User: The target is a DUF1934 domain-containing protein from Oscillospiraceae.

Target sequence: MQKDVLISITGTVISEEGVPDVIELVTAGRYYRRDGKYYIRYLESEATGFAGVTTTVKVEGERSVTLTRSGPAASRLILEHGKRHLCQYNTGLGQMMVGISGCQIHSDLGELGGELEFHYMLDVNSNLVSRNEVRISVKEANGHAEPDVYSN

Starting nanobody, numbered sequentially: QVQLVESGGGLVQAGGSLRLSCAASGSTSSIWEMGWYRQAPGKQRELVAVIVNRGDSDYADSVEGRSTISSDNAKNTVYLQLSSLKPEDTAVYYCNANTSGFLFLARGEEYWGQGTQVTVSS

The predicted pose of the binder on its target:
Amino acid sequence: MQKDVLISITGTVISEEGVPDVIELVTAGRYYRRDGKYYIRYLESEATGFAGVTTTVKVEGERSVTLTRSGPAASRLILEHGKRHLCQYNTGLGQMMVGISGCQIHSDLGELGGELEFHYMLDVNSNLVSRNEVRISVKEANGHAEPDVYSN
Amino acid sequence: QVQLVESGGGLVQAGGSLRLSCAASGSTSSIWEMGWYRQAPGKQRELVAVIVNRGDSDYADSVEGRSTISSDNAKNTVYLQLSSLKPEDTAVYYCNANTSGFLFLARGEEYWGQGTQVTVSS
Repeated sequence: MQKDVLISITGTVISEEGVPDVIELVTAGRYYRRDGKYYIRYLESEATGFAGVTTTVKVEGERSVTLTRSGPAASRLILEHGKRHLCQYNTGLGQMMVGISGCQIHSDLGELGGELEFHYMLDVNSNLVSRNEVRISVKEANGHAEPDVYSN
Repeated sequence: QVQLVESGGGLVQAGGSLRLSCAASGSTSSIWEMGWYRQAPGKQRELVAVIVNRGDSDYADSVEGRSTISSDNAKNTVYLQLSSLKPEDTAVYYCNANTSGFLFLARGEEYWGQGTQVTVSS
């Protein structure tokens, strides 16, 4: 059963040479459980530069998180604890492979929502580019007079 | 804020070589990729070469084998070496940079230089 939810996302990018950069966003979306996995789905807005793209975050316990974007900029990011996955990055002239190494996945997602945190390292040709920390909070939009806080 | 300054353009004879430079300054710590575009008279701007931070380079077919994009990561400067130049390479060459944002969570910012003219005489 899909539920209407408020989704809060905080991302932190820490490069080896730079000041940490932080993004925060809040959006309405859908939340459901299927085959023992949790799914967080939302429509991207101008705030992320992916306006018109649907993003789905699939959570499999504390073992893996898969981020999938549909539409004209389709992409797939697989974060698996203790494993490195290659992700294709389109440069406009061809594709490069970037490495995504899942470090920490903590999830207390349940029927009413909850918290998800995951960390990953981004590399190119096994050279570390950044450490990334993402926290996603899912809160059920329930039965009082506030049906949609953020609809874009 | 990132500022991009190109240099190294000019007039060369066909078969000659040039090295273009693009120096990035300002808040450069999150630059993820840099590249070169060119726009010939009466044509659309086209991507020529791109280099990803600590990564590989890609080239348009029209310059592959005749160009090398490289970077000095300590200086946030990218170079485009063009050789075996042809009159068809005549264009304004623009430097472009994109910051990472959060790569896959959000797009970063895009920046452009003012351009440098390359003219190849026959």

Advisor: All structures and binding outcomes here are computed predictions, not measurements.

User: Binder D58 in CDR2 hydrogen-bonds to target T91 and touches L93, while binder L103 in CDR3 rests on L122. Give me a call on D58L+L103R: keep, cut, or indifferent?

Advisor: Indifferent; predicted binding is flat, so the start remains the working design. L58 trades the hydrogen bond for packing against target T91, L93 and G94, and R103 finds no steady partner. Gains and losses may cancel.

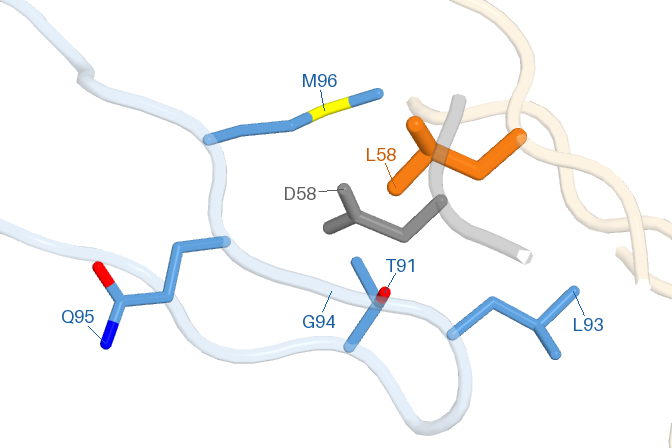
D58L beside target T91, L93 and G94, with the old side chain gray, the new one orange and target residues blue. Only one of the repeated predictions is pictured each time, with dashes for its possible hydrogen bonds; the description keeps to bonds found in a majority of the models.

User: Binder E33 in CDR1 hydrogen-bonds to target Y89. In CDR2, R54 contacts target N127 through V129, and D56 bonds to N125. Does E33I+R54Y+D56V make the binder stick better?

Advisor: No, predicted binding worsens, so we drop it. The model cannot place this binder reliably. Removing those hydrogen-bonding side chains together may be the cost.

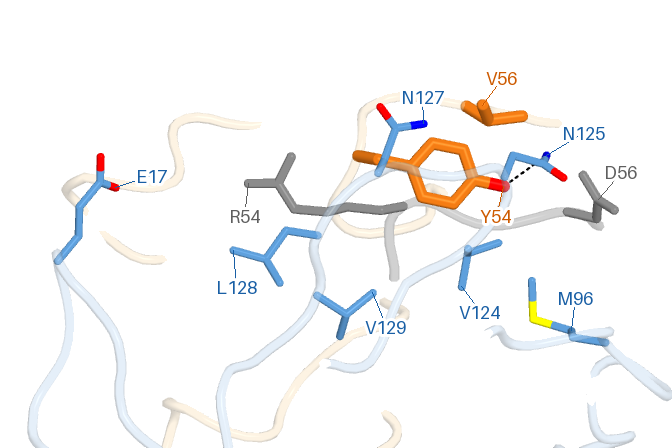
R54Y+D56V near target M96, N125, N127 and V129.

User: Binder V52 touches target M96, G101 grazes V13, and F102 lies across strand residues G11 to V13 and D21 to I23. How does V52Y+G101R+F102L compare with the working design?

Advisor: It is predicted to bind far more weakly and is discarded. No dependable pose emerges, so crowding at 52 or 101 and loss of the broad F102 ring are only possibilities.

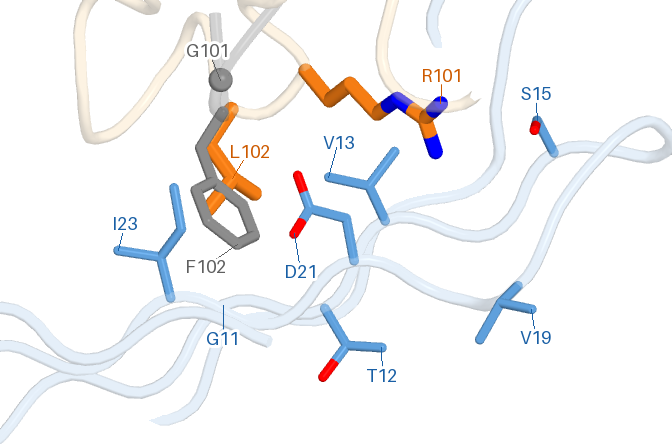
F102L+G101R near target V13, D21 and I23.

User: Binder S29 in CDR1 brushes target S15, E33 bonds to Y89, D58 bonds to T91, and F102 covers the strands around V13 and I23. Your call on S29F+E33I+D58E+F102W?

Advisor: Cut; predicted binding worsens. The pose shifts, with F29 reaching target V13, S15 and D21, and W102 covering much the same patch as before. I33 moves to M96, E58 has no stable partner, and binder W32 loses its bond to Y89. The added packing apparently cannot replace the hydrogen bonds.

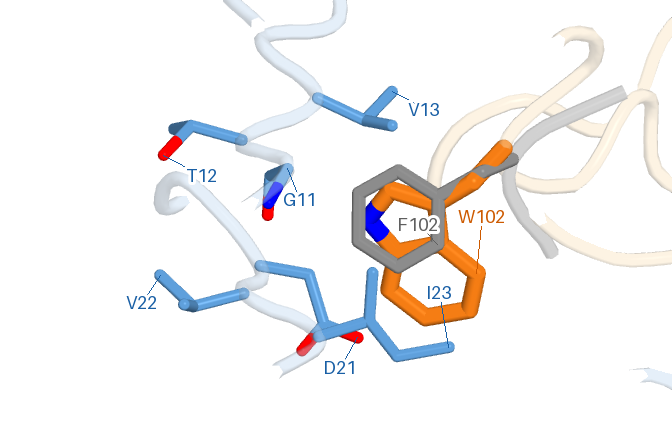
F102W against target G11, V13, D21 and I23.

User: Binder D56 and D58 bond to target N125 and T91, G101 skims V13, and F102 packs around I23. Is D56F+D58Y+G101L+F102N expected to bind better?

Advisor: No, the prediction is far worse, and it is rejected. There is no trustworthy pose to inspect. Bulky rings replace small hydrogen-bonding groups while a polar amide replaces a packing ring, and either could hurt.

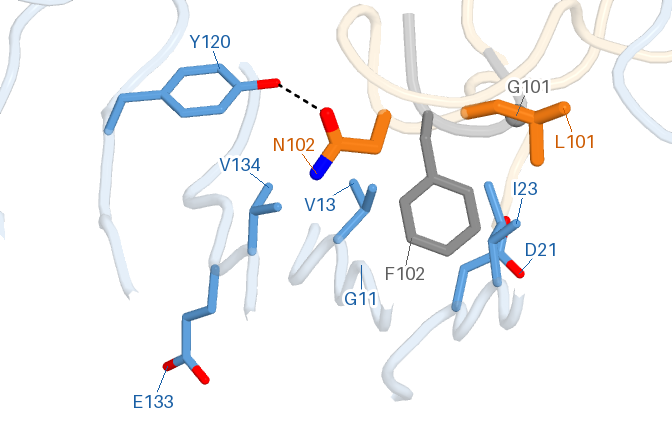
F102N+G101L near target V13, D21 and I23.

User: In CDR3, F104 packs against target L77, C87, V98 and I100, and L105 against V134. Both backbones bond to R69. Describe how F104I+L105I compares.

Advisor: Modelled binding is about the same, so the working design stands. I104 settles among target L67, L77, L79, F118 and Y120, I105 adds I9 and I23, and both backbone bonds survive. This greasy region seems to accept different hydrophobic shapes.

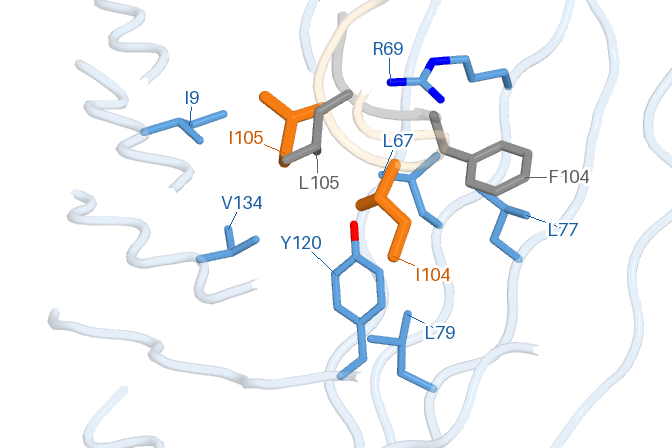
F104I+L105I among target I9, L67, L77 and V134.

User: Binder G55 in CDR2 barely reaches target V124 and N125, and G101 grazes V13. L105 contacts R69 and V134, and R107 contacts T48, G49 and F50. Keep, cut, or indifferent on G55I+G101P+L105P+R107K?

Advisor: Keep; predicted binding improves greatly, making this the working design. The pose shifts: P101 packs on target Y89 and bonds through its backbone to R69, P105 lies on I9, I23 and L25, and K107 forms a salt bridge with D21. I55 only skims N127, while binder F102 moves into a pocket by target L77 and C87. Prolines restrict the backbone and may hold CDR3 in this shape, though no swap is isolated.

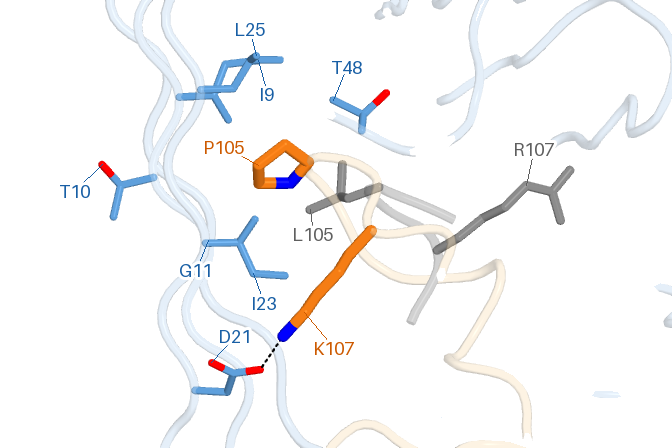
L105P+R107K beside target I9, D21, I23 and L25.

User: Binder S30 lightly touches target D21 and I55 skims N127, while N53 rests on V129 and A106 on F50. Does S30V+N53W+I55F+A106S improve binding?

Advisor: No, predicted binding is much worse, so it goes. V30 packs on target D21 and W53 stays on V129, but F55 has no steady contact and S106 hardly reaches F50. Losing that packing and the K107 salt bridge to target D21 may explain the drop.

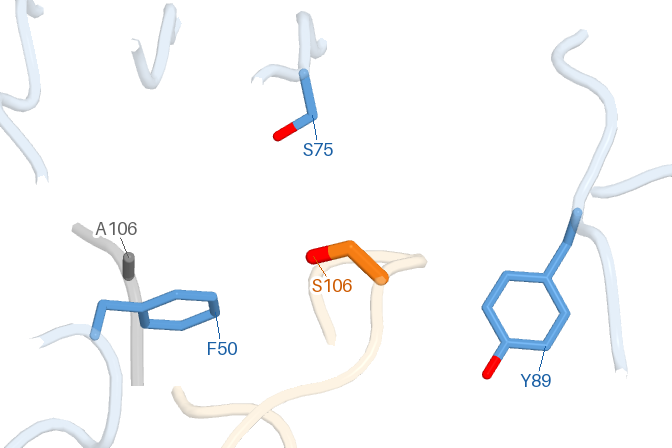
A106S near target F50, S75 and Y89, with the old binder overlaid on the new pose.

User: Binder N53 touches target V129, and Y59 grazes L93. F102 sits among L77, C87, Y89, V98, I100 and L122, and P105 covers I9, I23 and L25. How does N53L+Y59W+F102A+P105N compare?

Advisor: It is expected to bind far more weakly and is set aside. The model finds no convincing placement. Alanine would leave the F102 pocket largely empty, and asparagine would put a polar group on a greasy patch, so both are suspects.

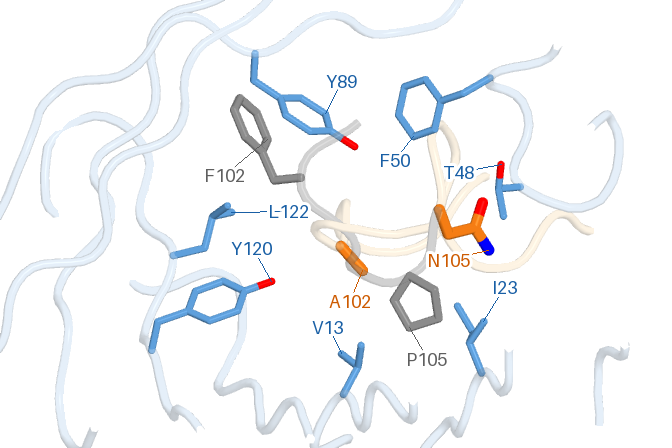
F102A+P105N near target I23, Y89, Y120 and L122.

User: Binder S29 skims target S15, V19 and D21, F102 fills its pocket, P105 covers I9, I23 and L25, and A106 touches F50. What is the call on S29M+F102E+P105V+A106Y?

Advisor: Cut; computed binding worsens. In a shifted pose, E102 leaves the pocket and hydrogen-bonds to target Y120 and N132. M29 touches E17, V105 meets I9 and V134, and Y106 meets I23 and T48. A charged group probably suits the hydrophobic pocket poorly.

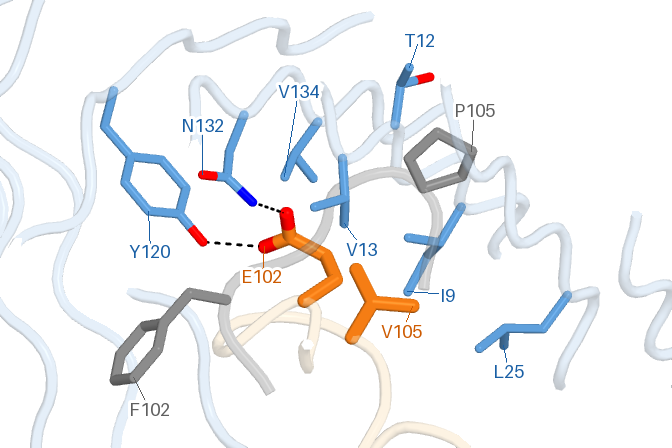
F102E+P105V near target I9, Y120, N132 and V134, with the old binder overlaid on the new pose.

User: Binder K107 pairs with target D21 and touches I23, and G108 makes a backbone-to-backbone hydrogen bond with T48. Will K107R+G108L stick better?

Advisor: Yes, predicted binding improves, and this becomes the working design. R107 keeps the lysine's contacts, while L108 retains the backbone bond and adds packing on target G49 and F50. That extra hydrophobic contact is the likeliest gain, although the swaps come together.

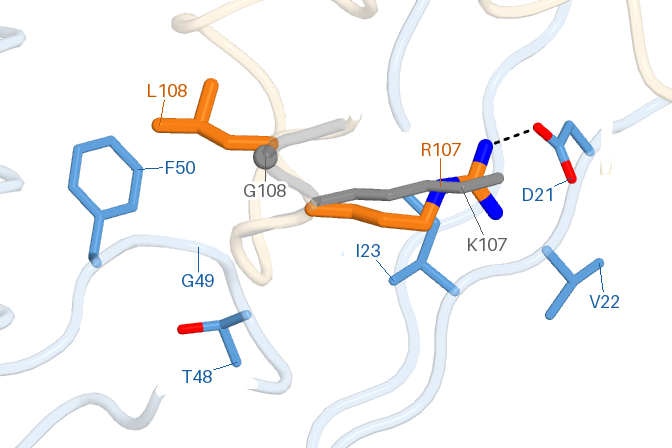
K107R+G108L beside target D21, I23, T48 and F50.

User: Binder D56 rests against target M96 and N125. L103 packs on V13 and I23, with a backbone bond to R69. Describe how D56A+L103R compares.

Advisor: It is predicted to bind much as the working design does, so neither swap is kept. R103 gains a salt bridge with target D21, but its R69 bond goes, A56 loses N125, and binder S30 and N53 lose hydrogen bonds. These may offset the new charge pair.

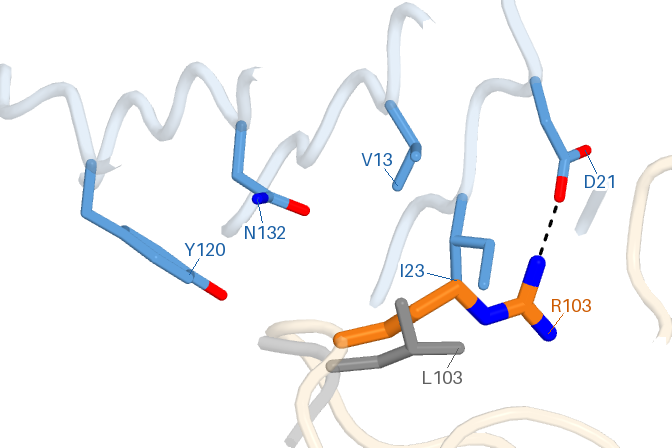
L103R beside target V13, D21 and I23.

User: Binder I55 touches target N127, and P101 touches Y89. F104 nestles among residues including I9, Y42, L67, F118 and V134. Keep, cut, or indifferent on I55F+P101K+F104Y?

Advisor: Cut; predicted binding falls sharply. F55 gains target V124 and V129, but the pose shifts, K101 moves to I23 and T48, and Y104 barely meets the target. Losing the proline may let CDR3 slip out of place.

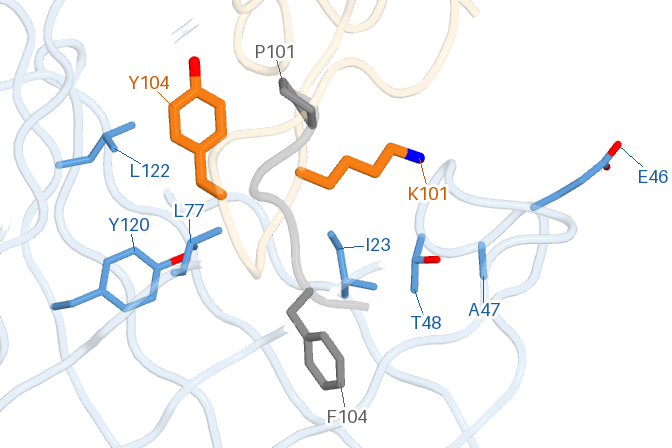
F104Y+P101K near target I23, T48, L77 and Y120, with the old binder overlaid on the new pose.

User: Binder L103 packs on target V13 and I23, P105 on I9, I23 and L25, and L108 on G49 and F50. Does L103H+P105Q+L108I help binding?

Advisor: No, the model makes it far worse, so it is dropped. H103 bonds to target S130 but loses I23 and R69, Q105 keeps the proline's neighbors, and I108 loses G49. Binder F104 and A106 also shed packing. A looser loop with polar groups on greasy surfaces could be responsible.

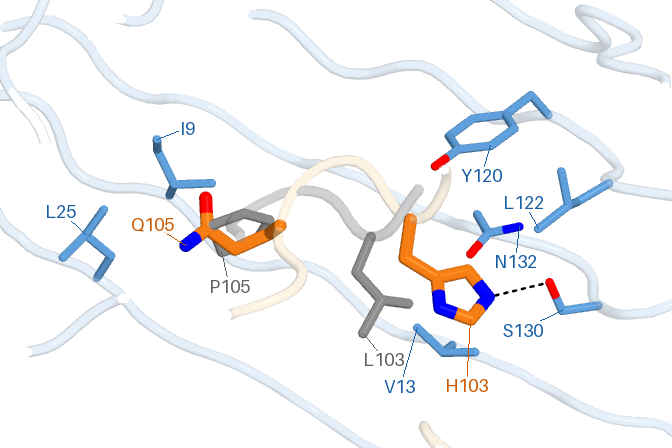
P105Q+L103H near target I9, V13, L25 and S130.

User: In CDR3, S100 grazes target L122, L103 contacts V13, I23 and R69, and F104 fills the hollow by I9, Y42 and L67. How does S100N+L103R+F104Y compare?

Advisor: It is predicted to bind more tightly and becomes the working design. R103 keeps the leucine's contacts and adds a salt bridge and a hydrogen bond to target D21. Y104 packs on T55, L67 and R69, N100 makes only glancing contact, and binder P101 regains its R69 bond. L103R and F104Y both appear earlier without a gain, so the benefit probably depends on the surrounding loop.

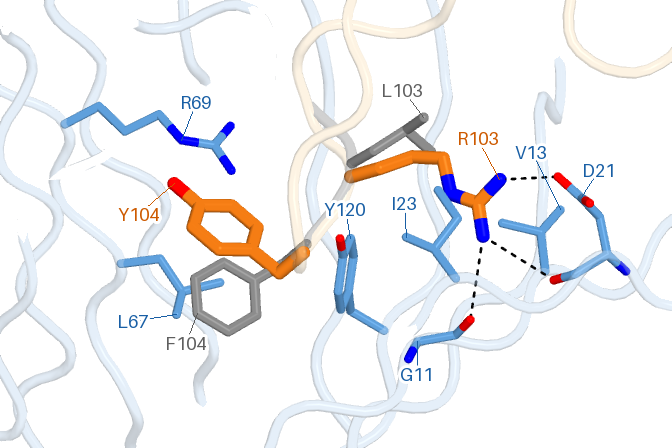
F104Y+L103R among target D21, I23, L67 and R69.

User: Binder S57 in CDR2 brushes target M96, while P101 packs on Y89 and bonds to R69. Your call on S57G+P101R?

Advisor: Cut; modelled binding worsens. R101 keeps the backbone bond but loses target Y89. G57 still brushes M96, but binder N53 and D56 lose contacts with N127 and N125. Both swaps add backbone freedom, which may loosen their loops.

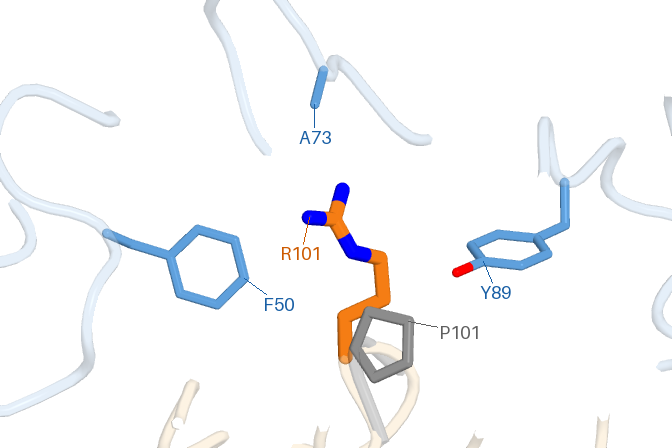
P101R near target F50, A73 and Y89.

User: Binder E33 packs on and bonds to target Y89, and P105 lies over I9 and I23 to L25. Does E33V+P105I tighten binding?

Advisor: No, predicted binding weakens, so the working design stays. V33 scarcely reaches target Y89. I105 keeps most of the proline's contacts, but binder P101 loses Y89 and R69. The missing glutamate bond, a less constrained CDR3, or both may be responsible.

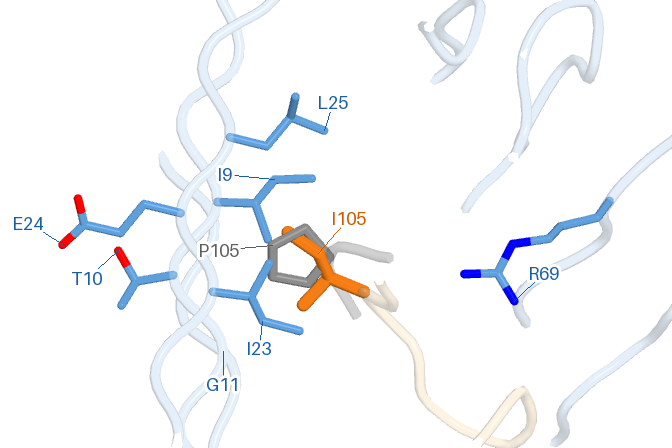
P105I over target I9, I23 and L25.

User: Which design is best overall, and what does this target want?

Advisor: The best carries G55I+S100N+G101P+L103R+F104Y+L105P+G108L, with 107 back to arginine. It is predicted to bind far better than the start, with a confidently modelled interface.

Final sequence: QVQLVESGGGLVQAGGSLRLSCAASGSTSSIWEMGWYRQAPGKQRELVAVIVNRIDSDYADSVEGRSTISSDNAKNTVYLQLSSLKPEDTAVYYCNANTNPFRYPARLEEYWGQGTQVTVSS

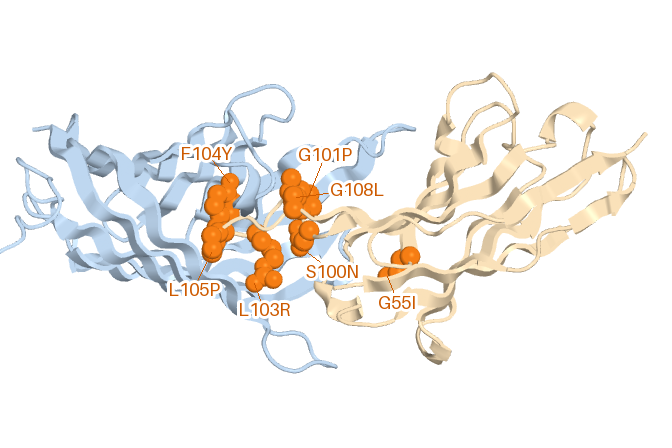
The final complex, with the target pale blue, the binder pale orange and side chains that differ from the start as orange spheres.

The predictions favor a constrained, largely hydrophobic CDR3, though grouped swaps leave individual credit uncertain. Binder P101 sits against target Y89, and P105 over I9, I23 and L25. F102 fills the pocket of target L77, C87, V98 and L122. Position 104 takes a bulky residue near target L67, while A106 and L108 cover F50. A positive side chain, here R103, pairs with target D21, and the CDR3 backbone bonds to R69, Y120 and T48.

Elsewhere, the models favor binder W32 and E33 hydrogen-bonding to target Y89, and small polar groups in CDR2: N53 for the N127 and L128 backbone, D56 for N125, and D58 for T91. They argue against replacing either proline or F102, putting hydrophobic residues at 33, and crowding CDR2 with large aromatic rings.